Designing a minibinder against an addiction module antitoxin

The target is an addiction module antitoxin from Pseudomonadota, or possibly one domain of it. Its site is a largely helical surface, bordered by a strand and loops.

Target sequence: MPHIIWRPNAREEARQIIDYISDRNLAAAAQLAELTEYVADRLADPPYVNRAGRVPDTREAIITPNYMLVYRVGTEVIEILAIKHTRQQYP

Starting binder, 66 residues: NNETEAEREARNQAIANELIAELREIAAGDEPIDNAEAIRHSKILHDINPEAYVEFVSILFSYLGF

Here is the predicted structure of the unmutated complex.
């Protein structure tokens, strides 16, 4: 199975989002934190069910209606590039 | 277990329908949601029915106000 790694900036983005939500709604923050890790750990299973990302060679995995992971599937590594709000413009 | 692929899909869909229906009942009432149970159900759905997962978490986070 490919190894799943987080880009350092993606890890920091996730931490900041969880911290922000924790100050306002602890239940929602707990749900998002648990589901973020769960979804991230299962990107290989099956890695192509999620939709193509807006950047070439990337995919999007829904965590919640408001948050998604953007990741890239390599031959031996799945790299999590970002966690984005689903209405956030990107690239 | 010699379950066919079609039988597994039907069972998974039945589980998904039940979990979504239960969440809709909770969301329609005034009772607080059990967070640990909601997380556990979200994880089950993620594994067995990705479309149902998206529907479930949509209802869940709408109920939570996020």
């Amino acid at each position: 199975m490919p190894h799943i790694i987080w880009r350092p900036n993606a890890r920091e983005e996730a931490r900041q989002i969880i911290d922000y939500i924790s100050d306002r709604n602890l239940a929602a923050a707990a749900q998002l934190a648990e589901l973020t890790e769960y979804v991230a750990d299962r990107l290989a299973d099956p890695p192509y069910v999620n939709r193509a990302g807006r950047v070439p060679d990337t995919r999007e995995a829904i965590i919640t209606p408001n948050y998604m992971l953007v990741y890239r599937v390599g031959t031996e590594v799945i790299e999590i590039l970002a966690i984005k709000h689903t209405r956030q413009q990107y690239p | 277990n010699n379950e066919t692929e079609a039988e597994r899909e039907a069972r998974n869909q039945a589980i998904a329908n039940e979990l979504i229906a239960e969440l809709r009942e909770i969301a329609a009432g005034d009772e607080p949601i059990d967070n640990a149970e909601a997380i556990r159900h979200s994880k089950i759905l993620h594994d067995i029915n990705p479309e149902a997962y998206v529907e479930f978490v949509s209802i869940l986070f709408s109920y939570l106000g996020f």

All structures and outcomes here are computed from models of the interface, and none is measured. Every mutation is made in the binder, and each variant is built on and compared with the best design so far.

What happens on changing valine 57 to proline and leucine 60 to serine?

Result: The variant ranks far worse. In binder helix 3, Val57 rests against target Pro65 and Leu60 against target Gln31, but the mutated binder cannot be placed reliably. Proline may disrupt the helix, although the two effects are not separated.

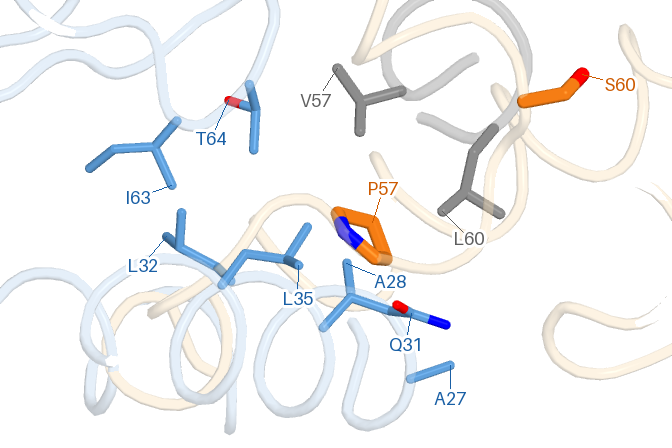
Valine 57 to proline and leucine 60 to serine, overlaid on the earlier pose near target Gln31 and Thr64, with old side chains gray, new ones orange and target residues blue. These views use one predicted model apiece and draw its polar contacts as dashes; the description keeps to bonds found in a majority of the models.

How does tyrosine 53 to tryptophan fare?

Result: Predicted binding is much weaker. Tyr53, in binder helix 3, lies against target Ile63 and hydrogen bonds to its backbone. Tryptophan gives no dependable model of the complex, perhaps because it is bulkier and lacks the hydroxyl suited to that bond.

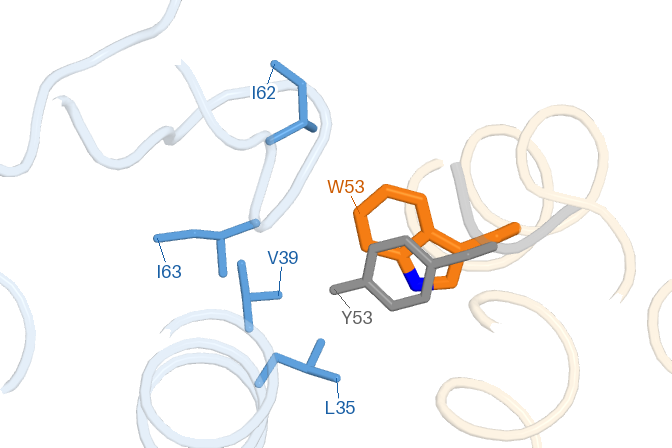
Tyrosine 53 to tryptophan, beside target Ile62 and Ile63.

What does leucine 60 to proline do?

Result: It is expected to hurt greatly. The leucine's contact with target Gln31 gives way to an uncertain binding arrangement. Proline lacks the backbone hydrogen that a helix needs, so it probably distorts binder helix 3.

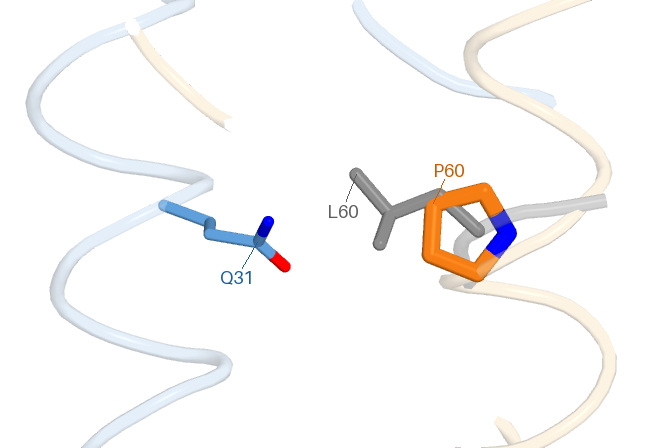
Leucine 60 to proline, beside target Gln31.

What about aspartate 47 to leucine with tyrosine 53 to tryptophan?

Result: The pair is predicted to be severely damaging. Asp47, in binder helix 2, forms a salt bridge with target Arg42 and both touches and hydrogen bonds to target Tyr38. Leucine can supply neither polar interaction, and no convincing complex emerges. Since the tryptophan alone ranks far worse, the leucine's own cost is unknown.

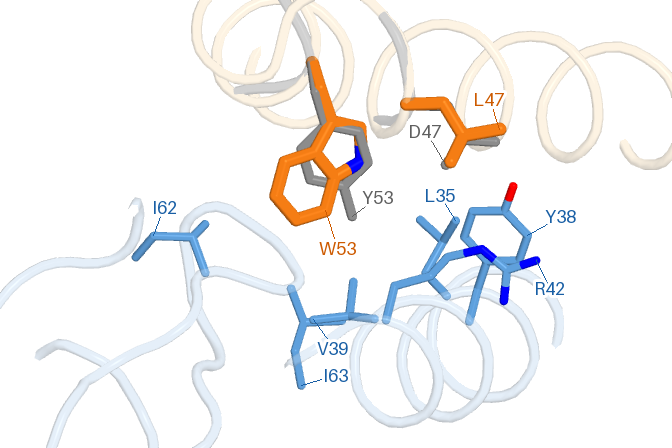
Aspartate 47 to leucine and tyrosine 53 to tryptophan, overlaid on the earlier pose near target Tyr38, Arg42 and Ile63.

What is the effect of histidine 46 to threonine?

Result: This is computed to be highly unfavorable. His46, in binder helix 2, leans on target Tyr38 and Arg42, whereas the variant has no clear placement. A short, branched threonine may be unable to cover the same surface.

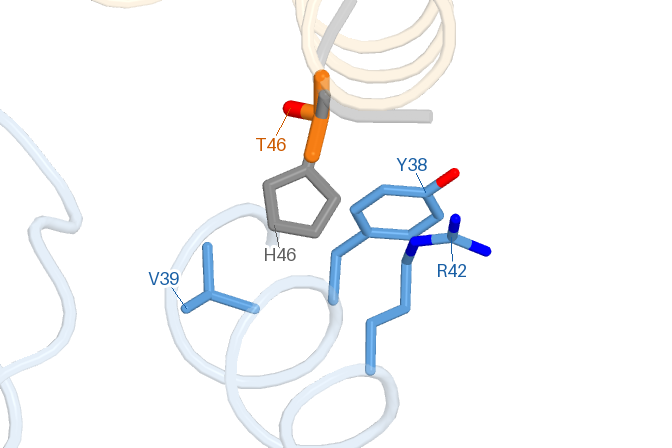
Histidine 46 to threonine, near target Tyr38, Val39 and Arg42.

How do glutamate 9 to arginine and histidine 46 to phenylalanine fare together?

Result: Predicted binding is stronger, and both mutations are carried forward. Binder Phe46 keeps the histidine's contacts with target Tyr38 and Arg42 and adds Val39, Pro47 and Tyr48, a largely hydrophobic patch that suits a nonpolar ring. Position 9, in binder helix 1, has no lasting target contact with either side chain. Phenylalanine is therefore the likelier cause, though it is not tested alone.

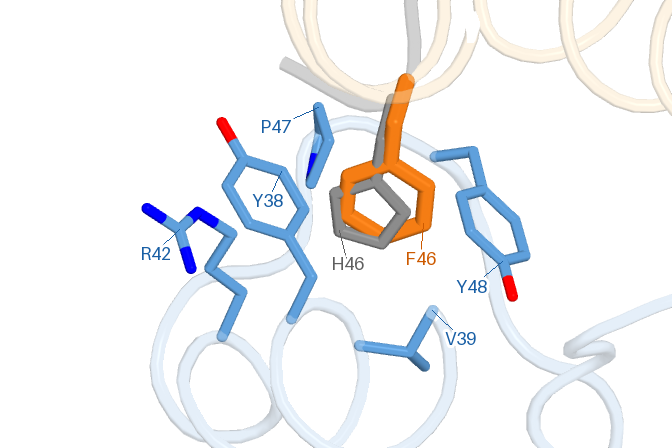
Histidine 46 to phenylalanine, among target Tyr38, Val39, Arg42, Pro47 and Tyr48.

What follows from aspartate 47 to tyrosine?

Result: The variant ranks worse. The tyrosine only grazes target Pro47, giving up the aspartate's salt bridge to Arg42 and its hydrogen bond and packing with Tyr38. A new contact between binder Ser58 and target Pro65 apparently does not make up for these losses.

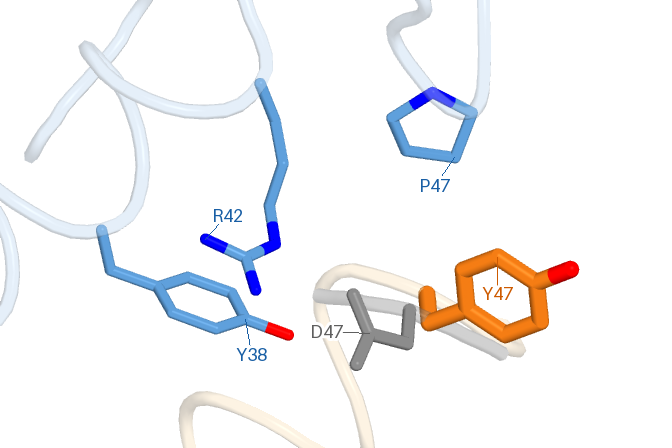
Aspartate 47 to tyrosine, near target Tyr38, Arg42 and Pro47.

What happens with tyrosine 53 to valine and phenylalanine 66 to histidine?

Result: Together they are expected to hurt badly. Binder Phe66, in the terminal loop, nestles against target Ile21, Arg24, Asn25 and Ala28, but the variant yields no trustworthy complex. Histidine may be too polar there, and valine cannot replace the tyrosine's hydrogen bond to target Ile63. Either could be responsible.

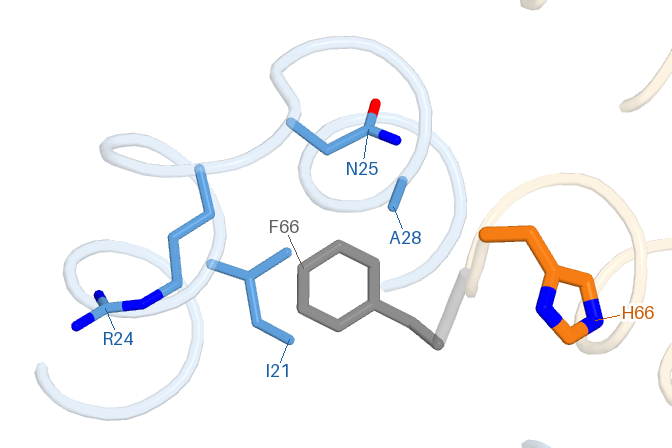
Phenylalanine 66 to histidine, overlaid on the earlier pose near target Ile21, Arg24, Asn25 and Ala28.

What about isoleucine 39 to leucine, lysine 43 to isoleucine and tyrosine 53 to phenylalanine?

Result: Predicted binding is far weaker. In binder helix 2, Ile39 touches target Gln31 and Glu34, while Lys43 forms a salt bridge with Glu34 and lies along Tyr38. The new contacts cannot be modelled with confidence. Losing the lysine's charge and losing the tyrosine's hydroxyl are both plausible causes.

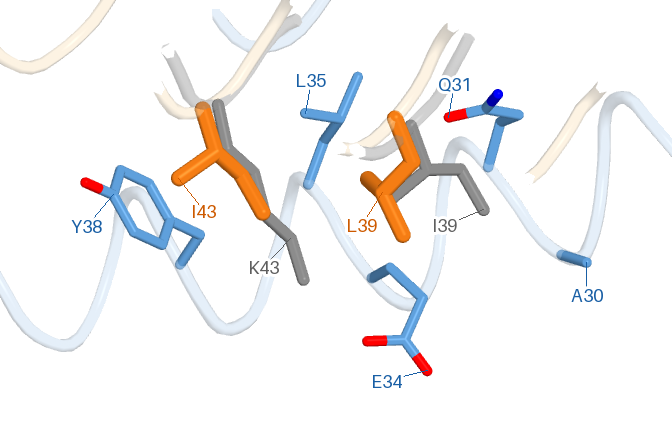
Isoleucine 39 to leucine and lysine 43 to isoleucine, near target Gln31, Glu34 and Tyr38.

How does valine 57 to tyrosine combine with leucine 60 to serine?

Result: The combination ranks much worse. Binder Val57 skims target Leu35, Ile63, Thr64 and Pro65, and binder Leu60 meets target Gln31. The variant finds no reliable fit. Tyrosine might crowd the space around position 57, but its effect is not isolated.

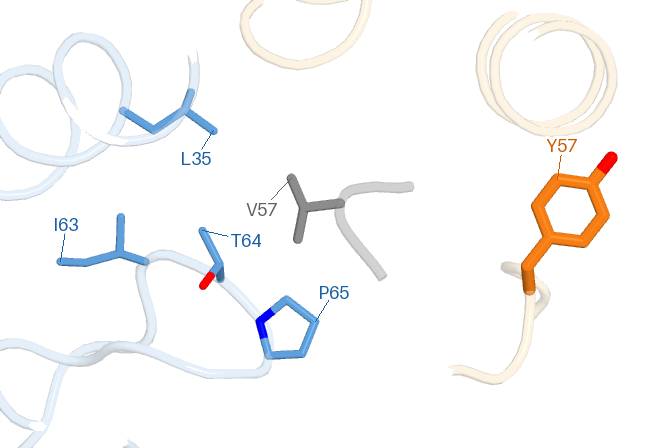
Valine 57 to tyrosine, overlaid on the earlier pose near target Leu35, Ile63, Thr64 and Pro65.

What comes of tyrosine 53 to leucine, leucine 60 to methionine and leucine 64 to valine?

Result: These helix 3 mutations are predicted to be very damaging. Binder Leu64 covers target Ala27 and Ala28, and its backbone hydrogen bonds to target Asn25. The variant's placement is too uncertain to show new contacts. Valine suits helices less well than leucine, and the hydroxyl at position 53 is again missing, so several causes are possible.

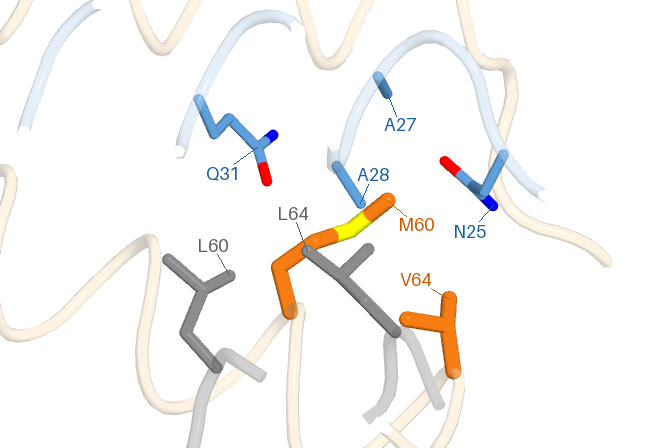
Leucine 60 to methionine and leucine 64 to valine, near target Asn25, Ala27, Ala28 and Gln31.

What does alanine 38 to threonine do?

Result: It is computed to be favorable and is kept. Ala38, in binder helix 2, hardly reaches target Gln31, whereas threonine hydrogen bonds to it. Pairing a hydroxyl with that amide probably explains the gain. Elsewhere, binder Phe61 picks up target Leu35, and binder Tyr53 loses its packing against target Ile63.

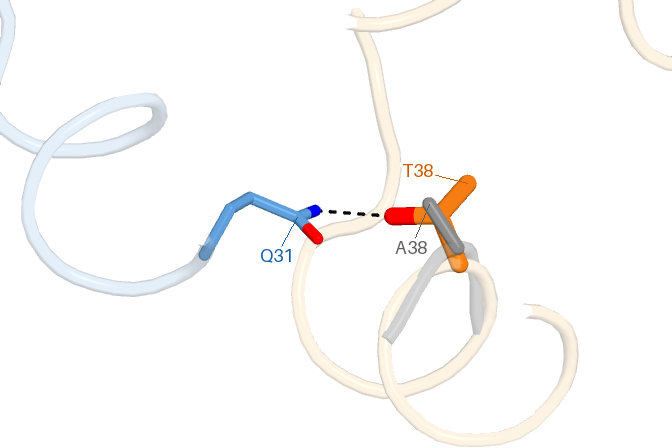
Alanine 38 to threonine, beside target Gln31.

How do serine 42 to asparagine and lysine 43 to isoleucine fare?

Result: The variant ranks far worse. In binder helix 2, Asn42 retains the serine's contact with target Leu35 and adds a hydrogen bond to Gln31. Binder Ile43 still touches target Tyr38 but cannot form the salt bridge with Glu34. That loss is the likeliest explanation, although the asparagine may contribute.

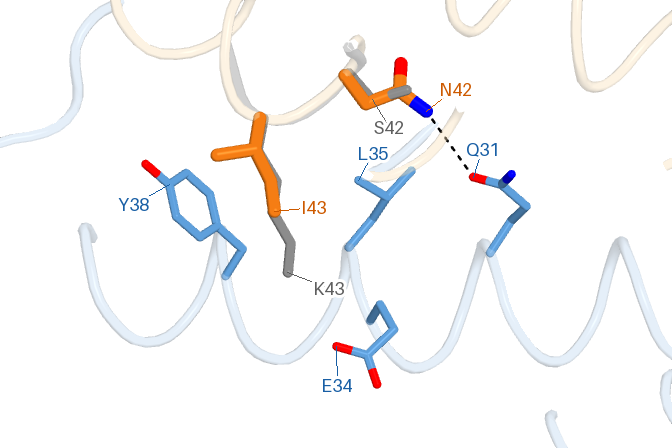
Serine 42 to asparagine and lysine 43 to isoleucine, near target Gln31, Glu34, Leu35 and Tyr38.

What happens with glycine 29 to asparagine, valine 57 to threonine and leucine 60 to serine?

Result: The set is predicted to be advantageous, and all three are retained. Binder Ser60 hydrogen bonds to target Gln31, where leucine only rested against it. Binder Thr57, similar in size to valine, lightly brushes target Leu35, Thr64 and Pro65. Position 29, in binder helix 1, makes no persistent contact before or after.

Nearby contacts shift too. Binder Asn35 gains a hydrogen bond to the backbone of target Ala27, and binder Tyr53 settles back against target Ile63. Binder Phe61 trades target Leu35 for Ala28, while binder Thr38 loses its bond to target Gln31. No single mutation can take the credit, but serine's presence here suggests that proline and tyrosine at position 57 were the main trouble in its earlier pairings.

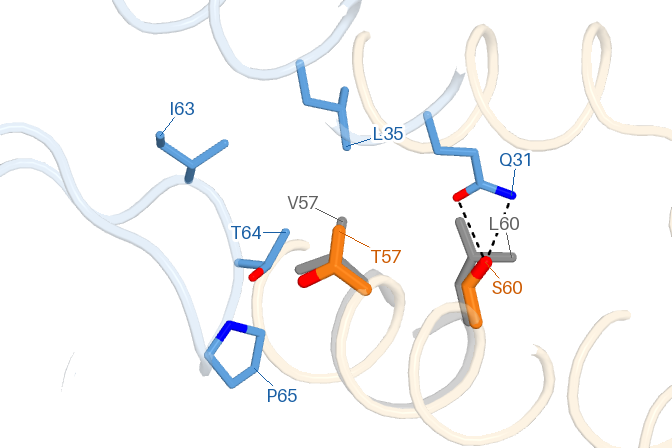
Valine 57 to threonine and leucine 60 to serine, near target Gln31, Leu35, Thr64 and Pro65.

What is the effect of phenylalanine 46 to methionine?

Result: Predicted binding is weaker. Methionine keeps target Tyr38 and Val39 and reaches Tyr48, but loses Arg42 and Pro47. A flat ring seems to fill this patch better than a flexible chain.

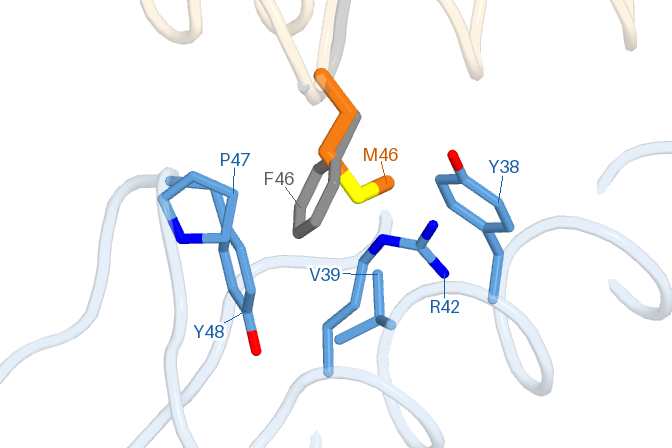
Phenylalanine 46 to methionine, among target Tyr38, Val39, Arg42, Pro47 and Tyr48.

What about serine 60 to alanine, phenylalanine 61 to tryptophan and phenylalanine 66 to valine?

Result: This set is expected to hurt. Binder Ala60 loses the hydrogen bond to target Gln31. Trp61, in binder helix 3, makes its own bond to that residue, keeps target Leu32 and Thr64, and exchanges Ala28 for Ile21 and Tyr67. The smaller binder Val66 keeps target Asn25 and Ala28 but loses Ile21, Arg24 and a backbone hydrogen bond to target Asn66. Binder Asn35 also stops packing against target Gln31. The losses appear to outweigh the gains, though each mutation's share is unknown.

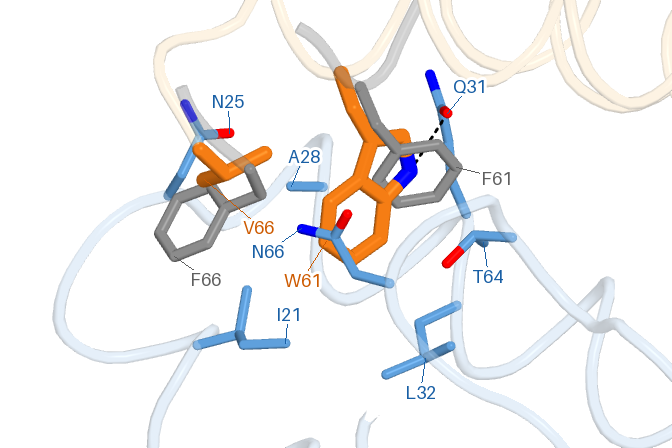
Phenylalanine 61 to tryptophan and phenylalanine 66 to valine, near target Ile21, Ala28, Gln31 and Leu32.

The best design overall ranks far better than the start. It carries glutamate 9 to arginine, glycine 29 to asparagine, alanine 38 to threonine, histidine 46 to phenylalanine, valine 57 to threonine and leucine 60 to serine, and its interface is predicted with confidence.

Final sequence: NNETEAERRARNQAIANELIAELREIAANDEPIDNAETIRHSKILFDINPEAYVEFTSISFSYLGF

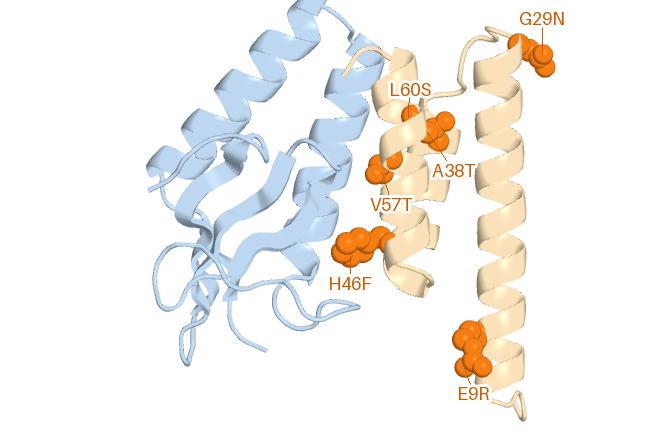
The final complex, with the target pale blue, the binder pale orange and side chains that differ from the start as orange spheres.

On binder helix 2, the predictions favor phenylalanine at 46 for the patch around target Tyr38 and Val39, and aspartate at 47 for target Arg42. Lysine at 43, facing target Glu34, also appears important. On helix 3 they favor tyrosine at 53 for the backbone of target Ile63. With less direct support, they favor a compact residue at 57, small polar partners such as binder Asn35 and Ser60 around target Gln31, and hydrophobic binder Phe61, Leu64 and Phe66 around target Ala28. They argue against proline within helix 3, bulk at 57, replacing Tyr53, and giving up either salt bridge.